The target was a bacterial hemerythrin-like domain-containing protein, possibly represented here by just one of its domains.

Target sequence: MARLIDELKRDHVEIDAMLAKVRDSKITNQEAHKILIAAKGKLLAHLKKEDIQLYPVLDKSAVNDAALKRSVDFYAKDMHEITADAVAFFDKYSPADSPIDIEFAKAFGRLYSILSRRLRSEESTLYPAYAKLHPL

The binder was an 88-residue helical minibinder, which began as: HKIDFKKLEKKAEKIEKEYRENNGGNSPEELYSALFDLMVEAIDAYDDAHDDDDDDDDDDDDDDDKFEKLMERIYTLMYRVYQKIQSQ

Predicted complex (target, then binder):
Amino acid sequence: MARLIDELKRDHVEIDAMLAKVRDSKITNQEAHKILIAAKGKLLAHLKKEDIQLYPVLDKSAVNDAALKRSVDFYAKDMHEITADAVAFFDKYSPADSPIDIEFAKAFGRLYSILSRRLRSEESTLYPAYAKLHPL
Amino acid sequence: HKIDFKKLEKKAEKIEKEYRENNGGNSPEELYSALFDLMVEAIDAYDDAHDDDDDDDDDDDDDDDKFEKLMERIYTLMYRVYQKIQSQ
Repeated sequence: MARLIDELKRDHVEIDAMLAKVRDSKITNQEAHKILIAAKGKLLAHLKKEDIQLYPVLDKSAVNDAALKRSVDFYAKDMHEITADAVAFFDKYSPADSPIDIEFAKAFGRLYSILSRRLRSEESTLYPAYAKLHPL
Repeated sequence: HKIDFKKLEKKAEKIEKEYRENNGGNSPEELYSALFDLMVEAIDAYDDAHDDDDDDDDDDDDDDDKFEKLMERIYTLMYRVYQKIQSQ
């Protein structure tokens, strides 16, 4: 149970590392496209793990806690929106012939900010709430 | 949550000046990293100011225009610096 949180945090470290590599000014366009393909797969697998293993547990526990219920509902809706944005970004820029230009930089900066903030928020609020309900 | 566009624009202007004048001791790689940090700072400030729970419709139009112009300035400079790094 805390094992799930450890796995999810490891996913965050891996996703952070992939995005940091794409951010690196020395990355080639070809390497950036390879990392974006891998990042899409990793993010989707991570989100599926949350949908299957994290949120059902939080939903059951939120039945008697209106504040927790509101938080859980917010995080789930917010994650669906972030996922749609991330998938659109990865699909647009993963092809090897897609340009790494000003539109890429704008879209990547937006995604980086949103995703980084979301991952930190999960670690500071959502994951501790899960761990309290399902201690080691 | 008011966005301090003058502060953000001043940061962008400083980095742009360092790039143009090749001054201040920062490498192109360091300037790119500083611009990326500024980009994230601006996006975070914009998102904080436009929280859906406390929306004020009249403020959104002016902030959107200023934000778009600021971001285009930052992105354009990032691309120039990136091209310089790749040309080395």

The site on the target combined two neighboring segments. One ran from R23 to N29, with a loop at D24 to T28 between those helical residues. The other led from loop residues I100 and D101 into a helical face made of I102, A105, K106, F108, G109, R110, Y112, S113 and R117. All structures were computer models, and every binding outcome was predicted from them, not measured.

The starting design, which served as the first running best, could not be placed reliably on the target, so its residues had no contacts that could be trusted.

The first step was M39->Q in the binder's second helix, exchanging a greasy side chain for a polar amide of similar length. It was predicted to weaken binding and was dropped. The placement stayed uncertain, so any loss of nonpolar packing was only a possibility.

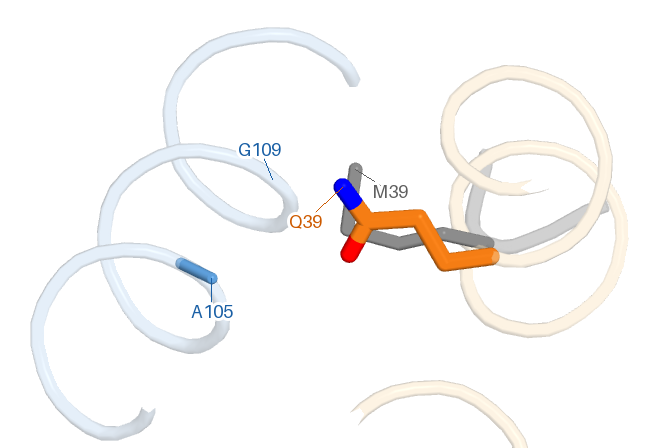
M39->Q beside target A105 and G109, with the old side chain in gray, the new one in orange and target residues in blue. Only one of the repeated predictions is pictured each time, with dashes for its possible hydrogen bonds; some don't hold up in repeat predictions, and the text doesn't count them.

Y75->F removed the hydroxyl from an aromatic ring in the binder's third helix, where the tyrosine had no established partner. The variant ranked worse than the start. The hydroxyl may have been useful, but the models could not show how.

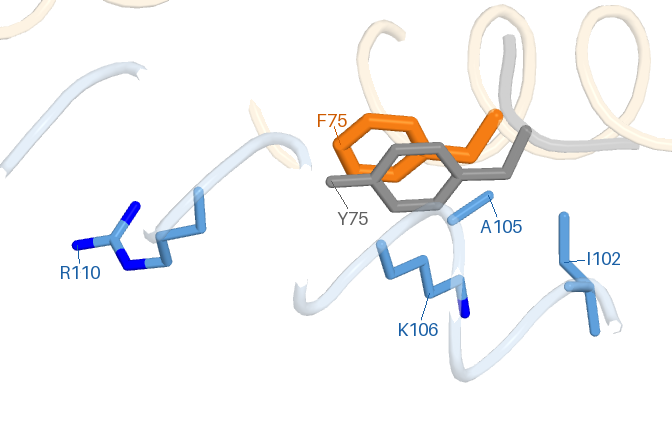
Y75->F with target I102, A105, K106 and R110.

At the next position along that helix, T76->I replaced a small polar residue with a larger hydrophobic one, also branched near the backbone. This was expected to hurt, and the threonine stayed. Neither version docked convincingly, leaving the result unexplained.

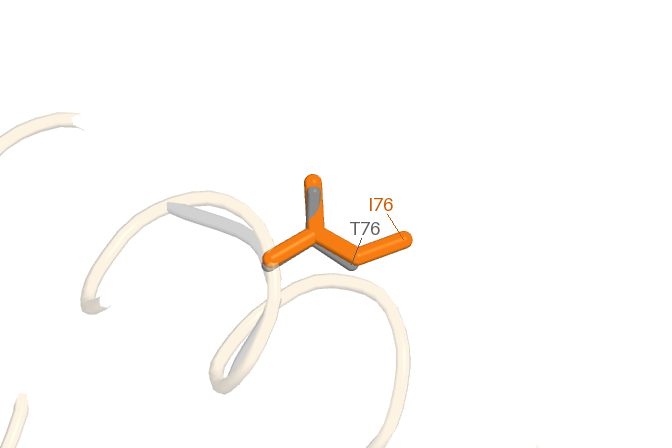
T76->I, with the old binder laid onto the new pose and no target residue close enough to draw.

Near the end of the binder's third helix, I85->E put a negative charge in place of a hydrocarbon side chain whose contacts were unknown. Predicted binding weakened. Although the site was rich in lysine and arginine, adding an acid here did not settle the binder onto it.

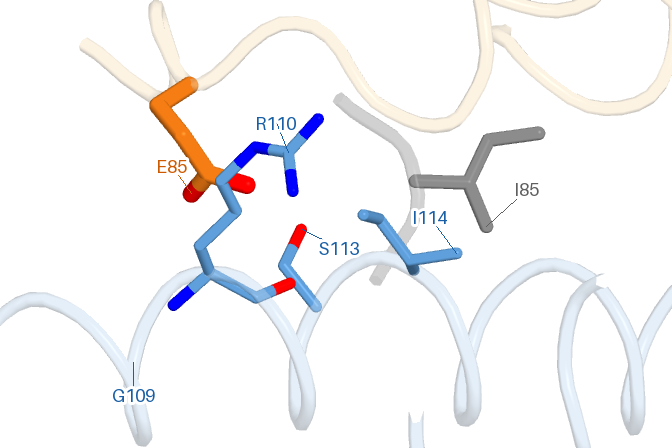
I85->E with target G109, R110, S113 and I114, the old binder laid onto the new pose.

I85->H tried a polar, mostly uncharged ring at the same position. It also ranked below the start and gave no dependable placement. Negative charge alone therefore seemed unlikely to account for this position's preferences.

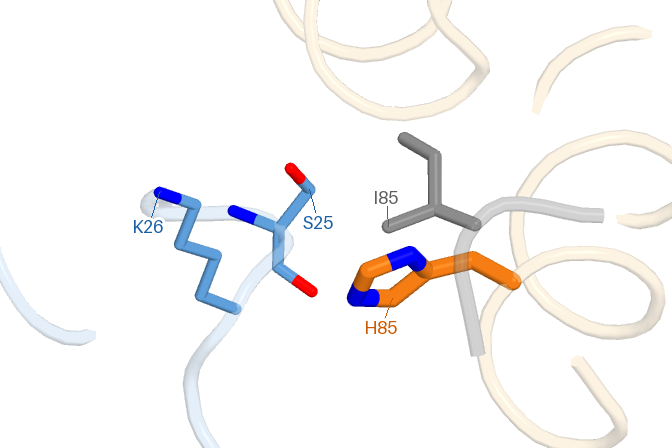
I85->H next to target S25 and K26.

In the binder's second helix, S33->Q swapped a short hydroxyl side chain, with no known partner, for a longer amide. The substitution was predicted to weaken binding and was set aside. Crowding was conceivable, though no trustworthy contacts supported that reading.

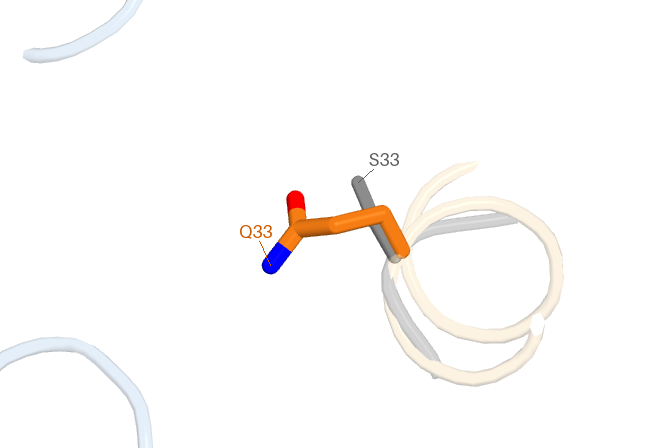
S33->Q, with the old binder superposed on the new pose and no target residue near enough to show.

Y79->L, in the binder's third helix, traded an aromatic ring of undetermined role for a smaller aliphatic group. The ranking was essentially unchanged, and the start remained the running best. The ring appeared dispensable in this background, where the complex was still ill defined.

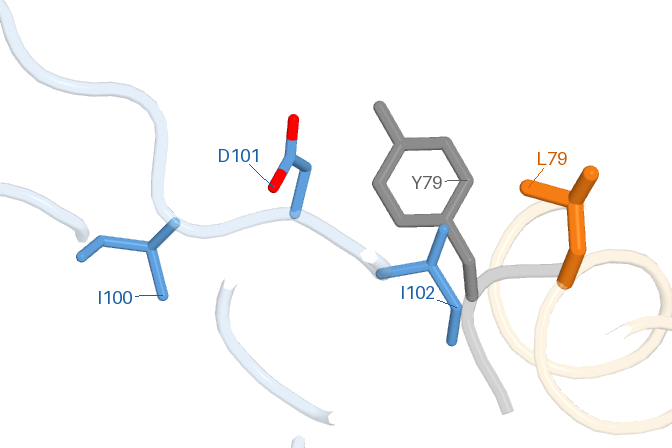
Y79->L alongside target I100, D101 and I102.

E72->F replaced an acid in the same helix with a large hydrophobic ring, again with no known contacts to lose. It was expected to hurt binding and was not kept. The extra nonpolar surface produced no reliable docking.

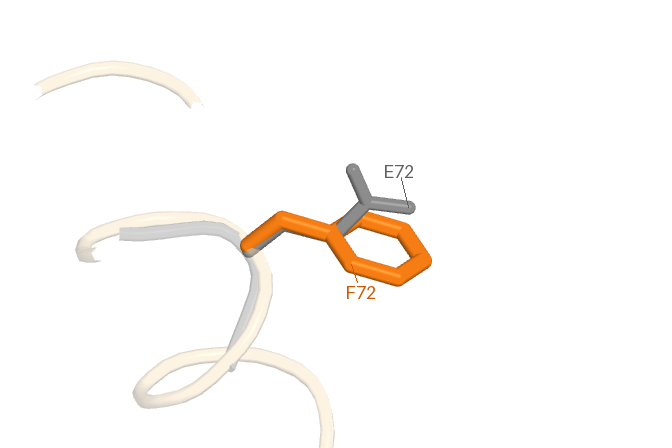
E72->F, with the old binder laid onto the new pose and no target residue within drawing range.

Y79->H returned to binder position 79 with a smaller, more polar ring. This design ranked worse and its placement remained doubtful. Since leucine had been tolerated, the position may have needed hydrophobic character more than aromatic character.

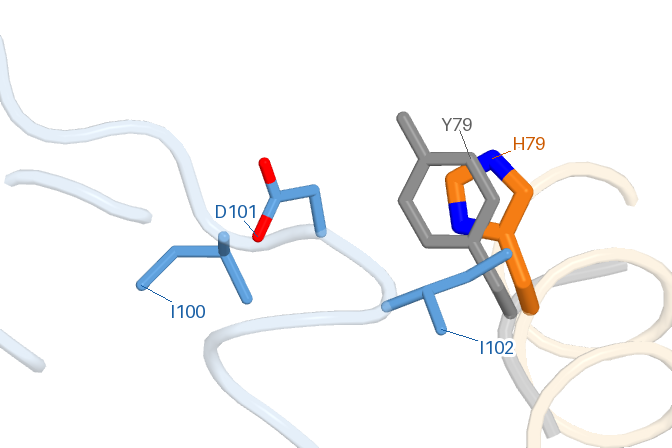
Y79->H with target I100, D101 and I102.

I85->M kept binder position 85 nonpolar but made its side chain unbranched and flexible. The prediction was for weaker binding, still without a clear interface. Isoleucine had now outranked an acid, a polar ring and another hydrophobic residue, suggesting that its particular shape mattered.

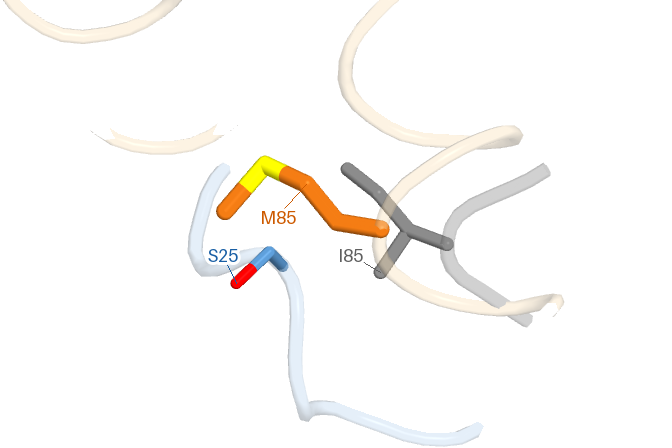
I85->M near target S25.

D37->Q, in the binder's second helix, replaced a short acid that had no assignable contacts with a longer neutral amide. It ranked worse, so the aspartate stayed. Losing attraction to the basic site was a plausible cause, but one the uncertain complex could not confirm.

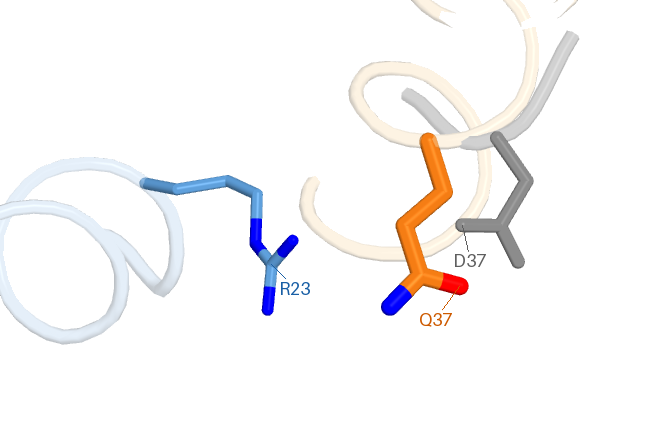
D37->Q beside target R23.

S33->A stripped the hydroxyl from binder position 33 while keeping it small. Predicted binding hardly moved, the placement stayed unresolved, and the serine was retained. Taken with the glutamine result, this hinted that small size counted for more than the hydroxyl in the starting design.

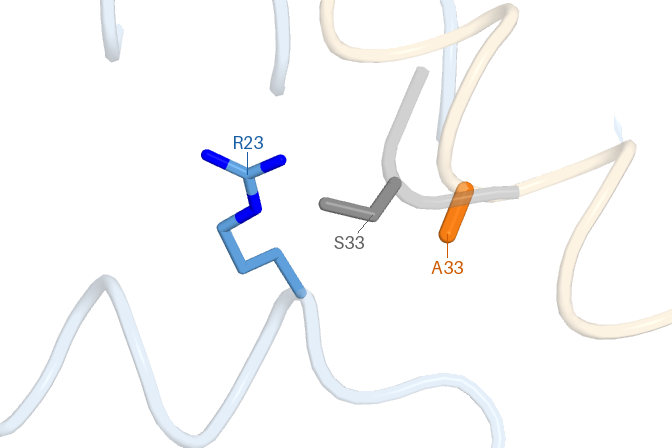
S33->A beside target R23.

Y32->E turned the neighboring binder residue, a large aromatic with no established contacts, into an acid. This was expected to hurt and was discarded. No credible interface emerged to show whether the lost ring or the added charge was responsible.

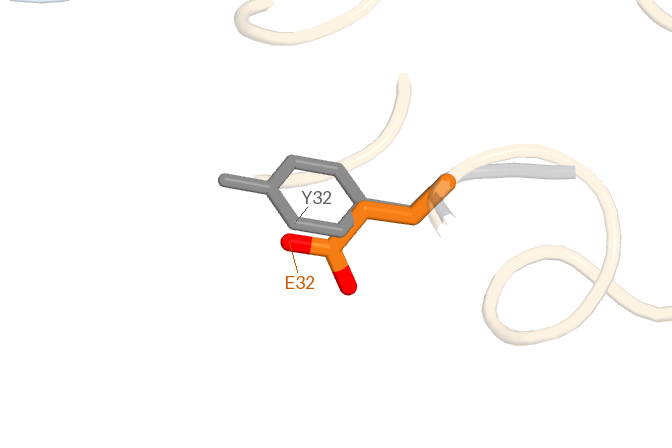
Y32->E, with the old binder overlaid on the new pose and no target residue close enough to include.

Y75->R gave binder position 75 a long, positively charged side chain in place of its ring. The design ranked below the start and again lacked a reliable placement. Both phenylalanine and arginine had fallen short of tyrosine, so the ring and its hydroxyl may have mattered together.

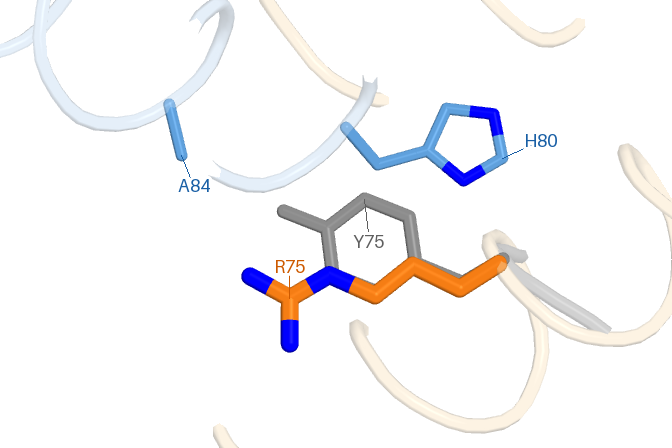
Y75->R with target H80 and A84, the old binder laid onto the new pose.

D48->A removed an acid with no known partner from the binder's second helix, just ahead of a long run of aspartates. The substitution was predicted to strengthen binding, and this design became the running best. The complex was now defined well enough to read contacts, yet A48 made no consistent contact with the target. The benefit was therefore probably indirect. Alanine favors a helix much more than aspartate does, and removing a charge may also have eased repulsion within this very acidic stretch.

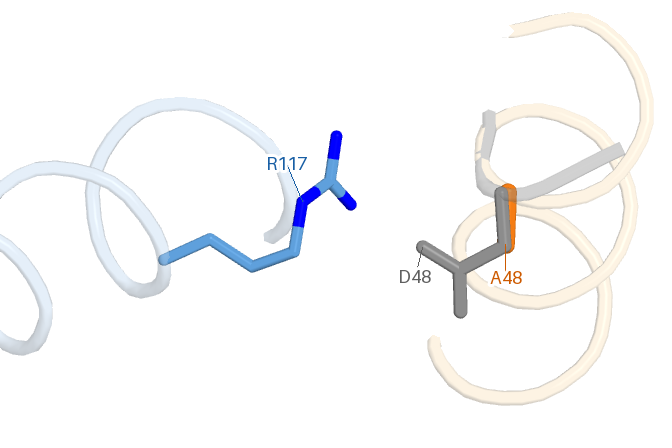
D48->A with target R117.

On the design carrying A48, the next step was Y82->R in the binder's third helix, where the tyrosine had rested against target I100. The variant ranked far better and took over as the running best. R82 still lay against I100 and added a hydrogen bond to the backbone of target I27. Arginine likely suited this spot because its hydrocarbon stem could preserve nonpolar contact while its tip donated a hydrogen bond to an exposed loop carbonyl. One side chain thus linked both segments of the site.

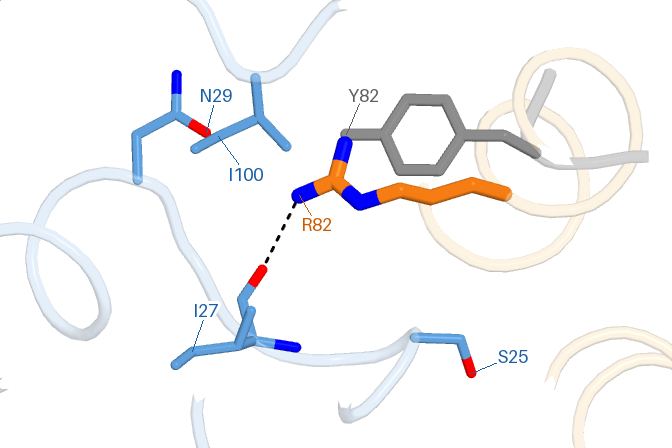
Y82->R among target S25, I27, N29 and I100.

With A48 and R82 in place, Y32->I was tried in the binder's second helix, where the tyrosine had leaned on target S25. It was predicted to weaken binding and was not carried forward. I32 still touched S25, but binder E29 lost its contact with target K26. Farther along the helix, binder M39 moved from target G109 to A105, V40 moved from Y112 to G109, and F36 picked up G109. The shorter, branched side chain may have supported the binder less well against the loop. As glutamate had also ranked worse, albeit in the starting design, the position seemed to prefer tyrosine's broad ring.

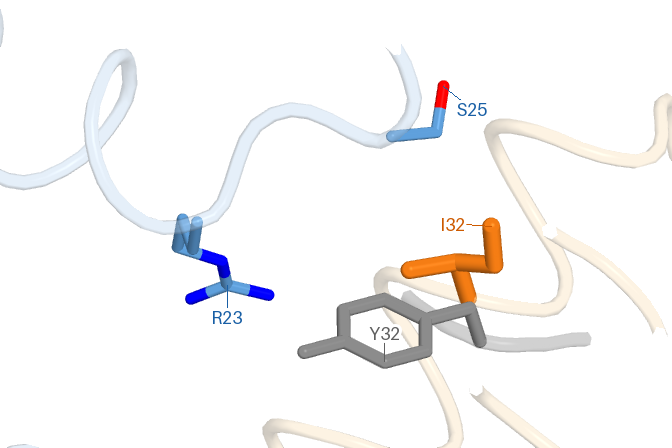
Y32->I with target R23 and S25.

Q86->H was made on the same running best, near the end of the binder's third helix, where the glutamine had hydrogen-bonded to the backbone of target S25 and I27. This substitution was expected to help, and it was kept. H86 held the bond to S25, gave up the one to I27 and settled against target K26. The ring probably offered a useful combination, a hydrogen-bonding nitrogen and a flat face to lay against the lysine.

Elsewhere, binder F36 and V40 gained contact with target G109, M39 shifted from G109 to A105, V40 left Y112, and I43 left S113. Nearly the same rearrangement had accompanied Y32->I, which ranked worse, so the local change at the loop was the likelier source of the gain.

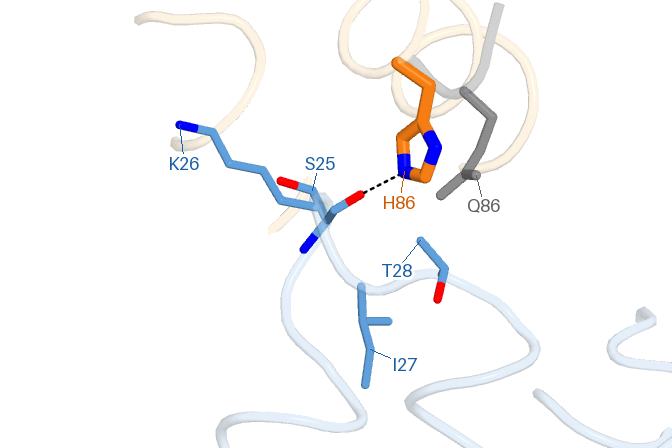
Q86->H with target S25, K26, I27 and T28.

The best design overall carried D48->A, Y82->R and Q86->H. It ranked far better than the start, and its interface was predicted with confidence.

Final sequence: HKIDFKKLEKKAEKIEKEYRENNGGNSPEELYSALFDLMVEAIDAYDAAHDDDDDDDDDDDDDDDKFEKLMERIYTLMYRVRQKIHSQ

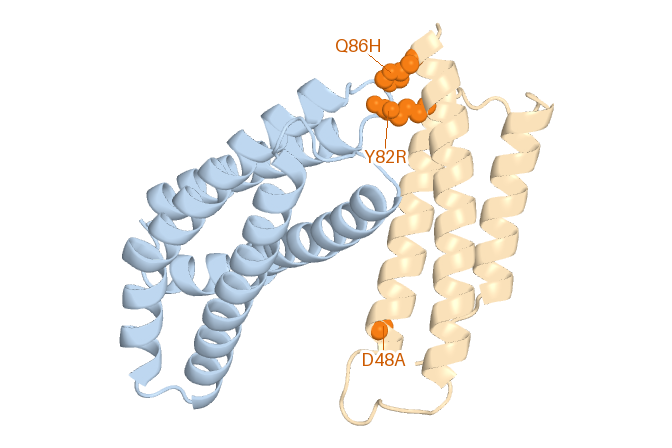
The whole final complex, with the target in pale blue, the binder in pale orange and the side chains that differ from the start as orange spheres.

Against this target, the predictions favored a hydrophobic patch over the small residues of the helical face. Binder F36 lay against target R23, F108, G109 and Y112, while M39 covered A105, V40 met G109 and S113, and I43 reached K106, G109 and R110. From the third helix, binder M71 touched target K106, E72 touched I102, and Y75 spread across D101, I102 and A105.

Around that patch, the modeled interface paired binder acids with target bases: D37 with R23, D44 with R117, D47 with R110 and E68 with K106. Binder D44 also hydrogen-bonded to target S113, and S33 to R23. Most of these positions were never varied, so their support came from the final model alone.

At the target's loop, the predictions favored side chains able to bond to the backbone. The largest predicted gain came from the long donor R82, which in the final model bonded to the I27 backbone and to N29, and no longer rested on I100. Binder H86 bonded to the S25 backbone and joined E29 and I85 around target K26, while Y32 covered S25. Away from direct contact, a neutral, helix-forming alanine was preferred to aspartate at binder position 48.

The predictions argued against giving up the tyrosine at binder position 32. More tentatively, because those steps lacked a reliable complex, they disfavored replacing Y75 or I85, making M39 polar, exchanging D37 for an amide, enlarging S33, placing histidine at 79, or adding hydrophobic bulk at 72 or 76. Despite the basic site, extra negative charge was not favored in itself, and the acids that formed salt bridges were those facing a specific arginine or lysine.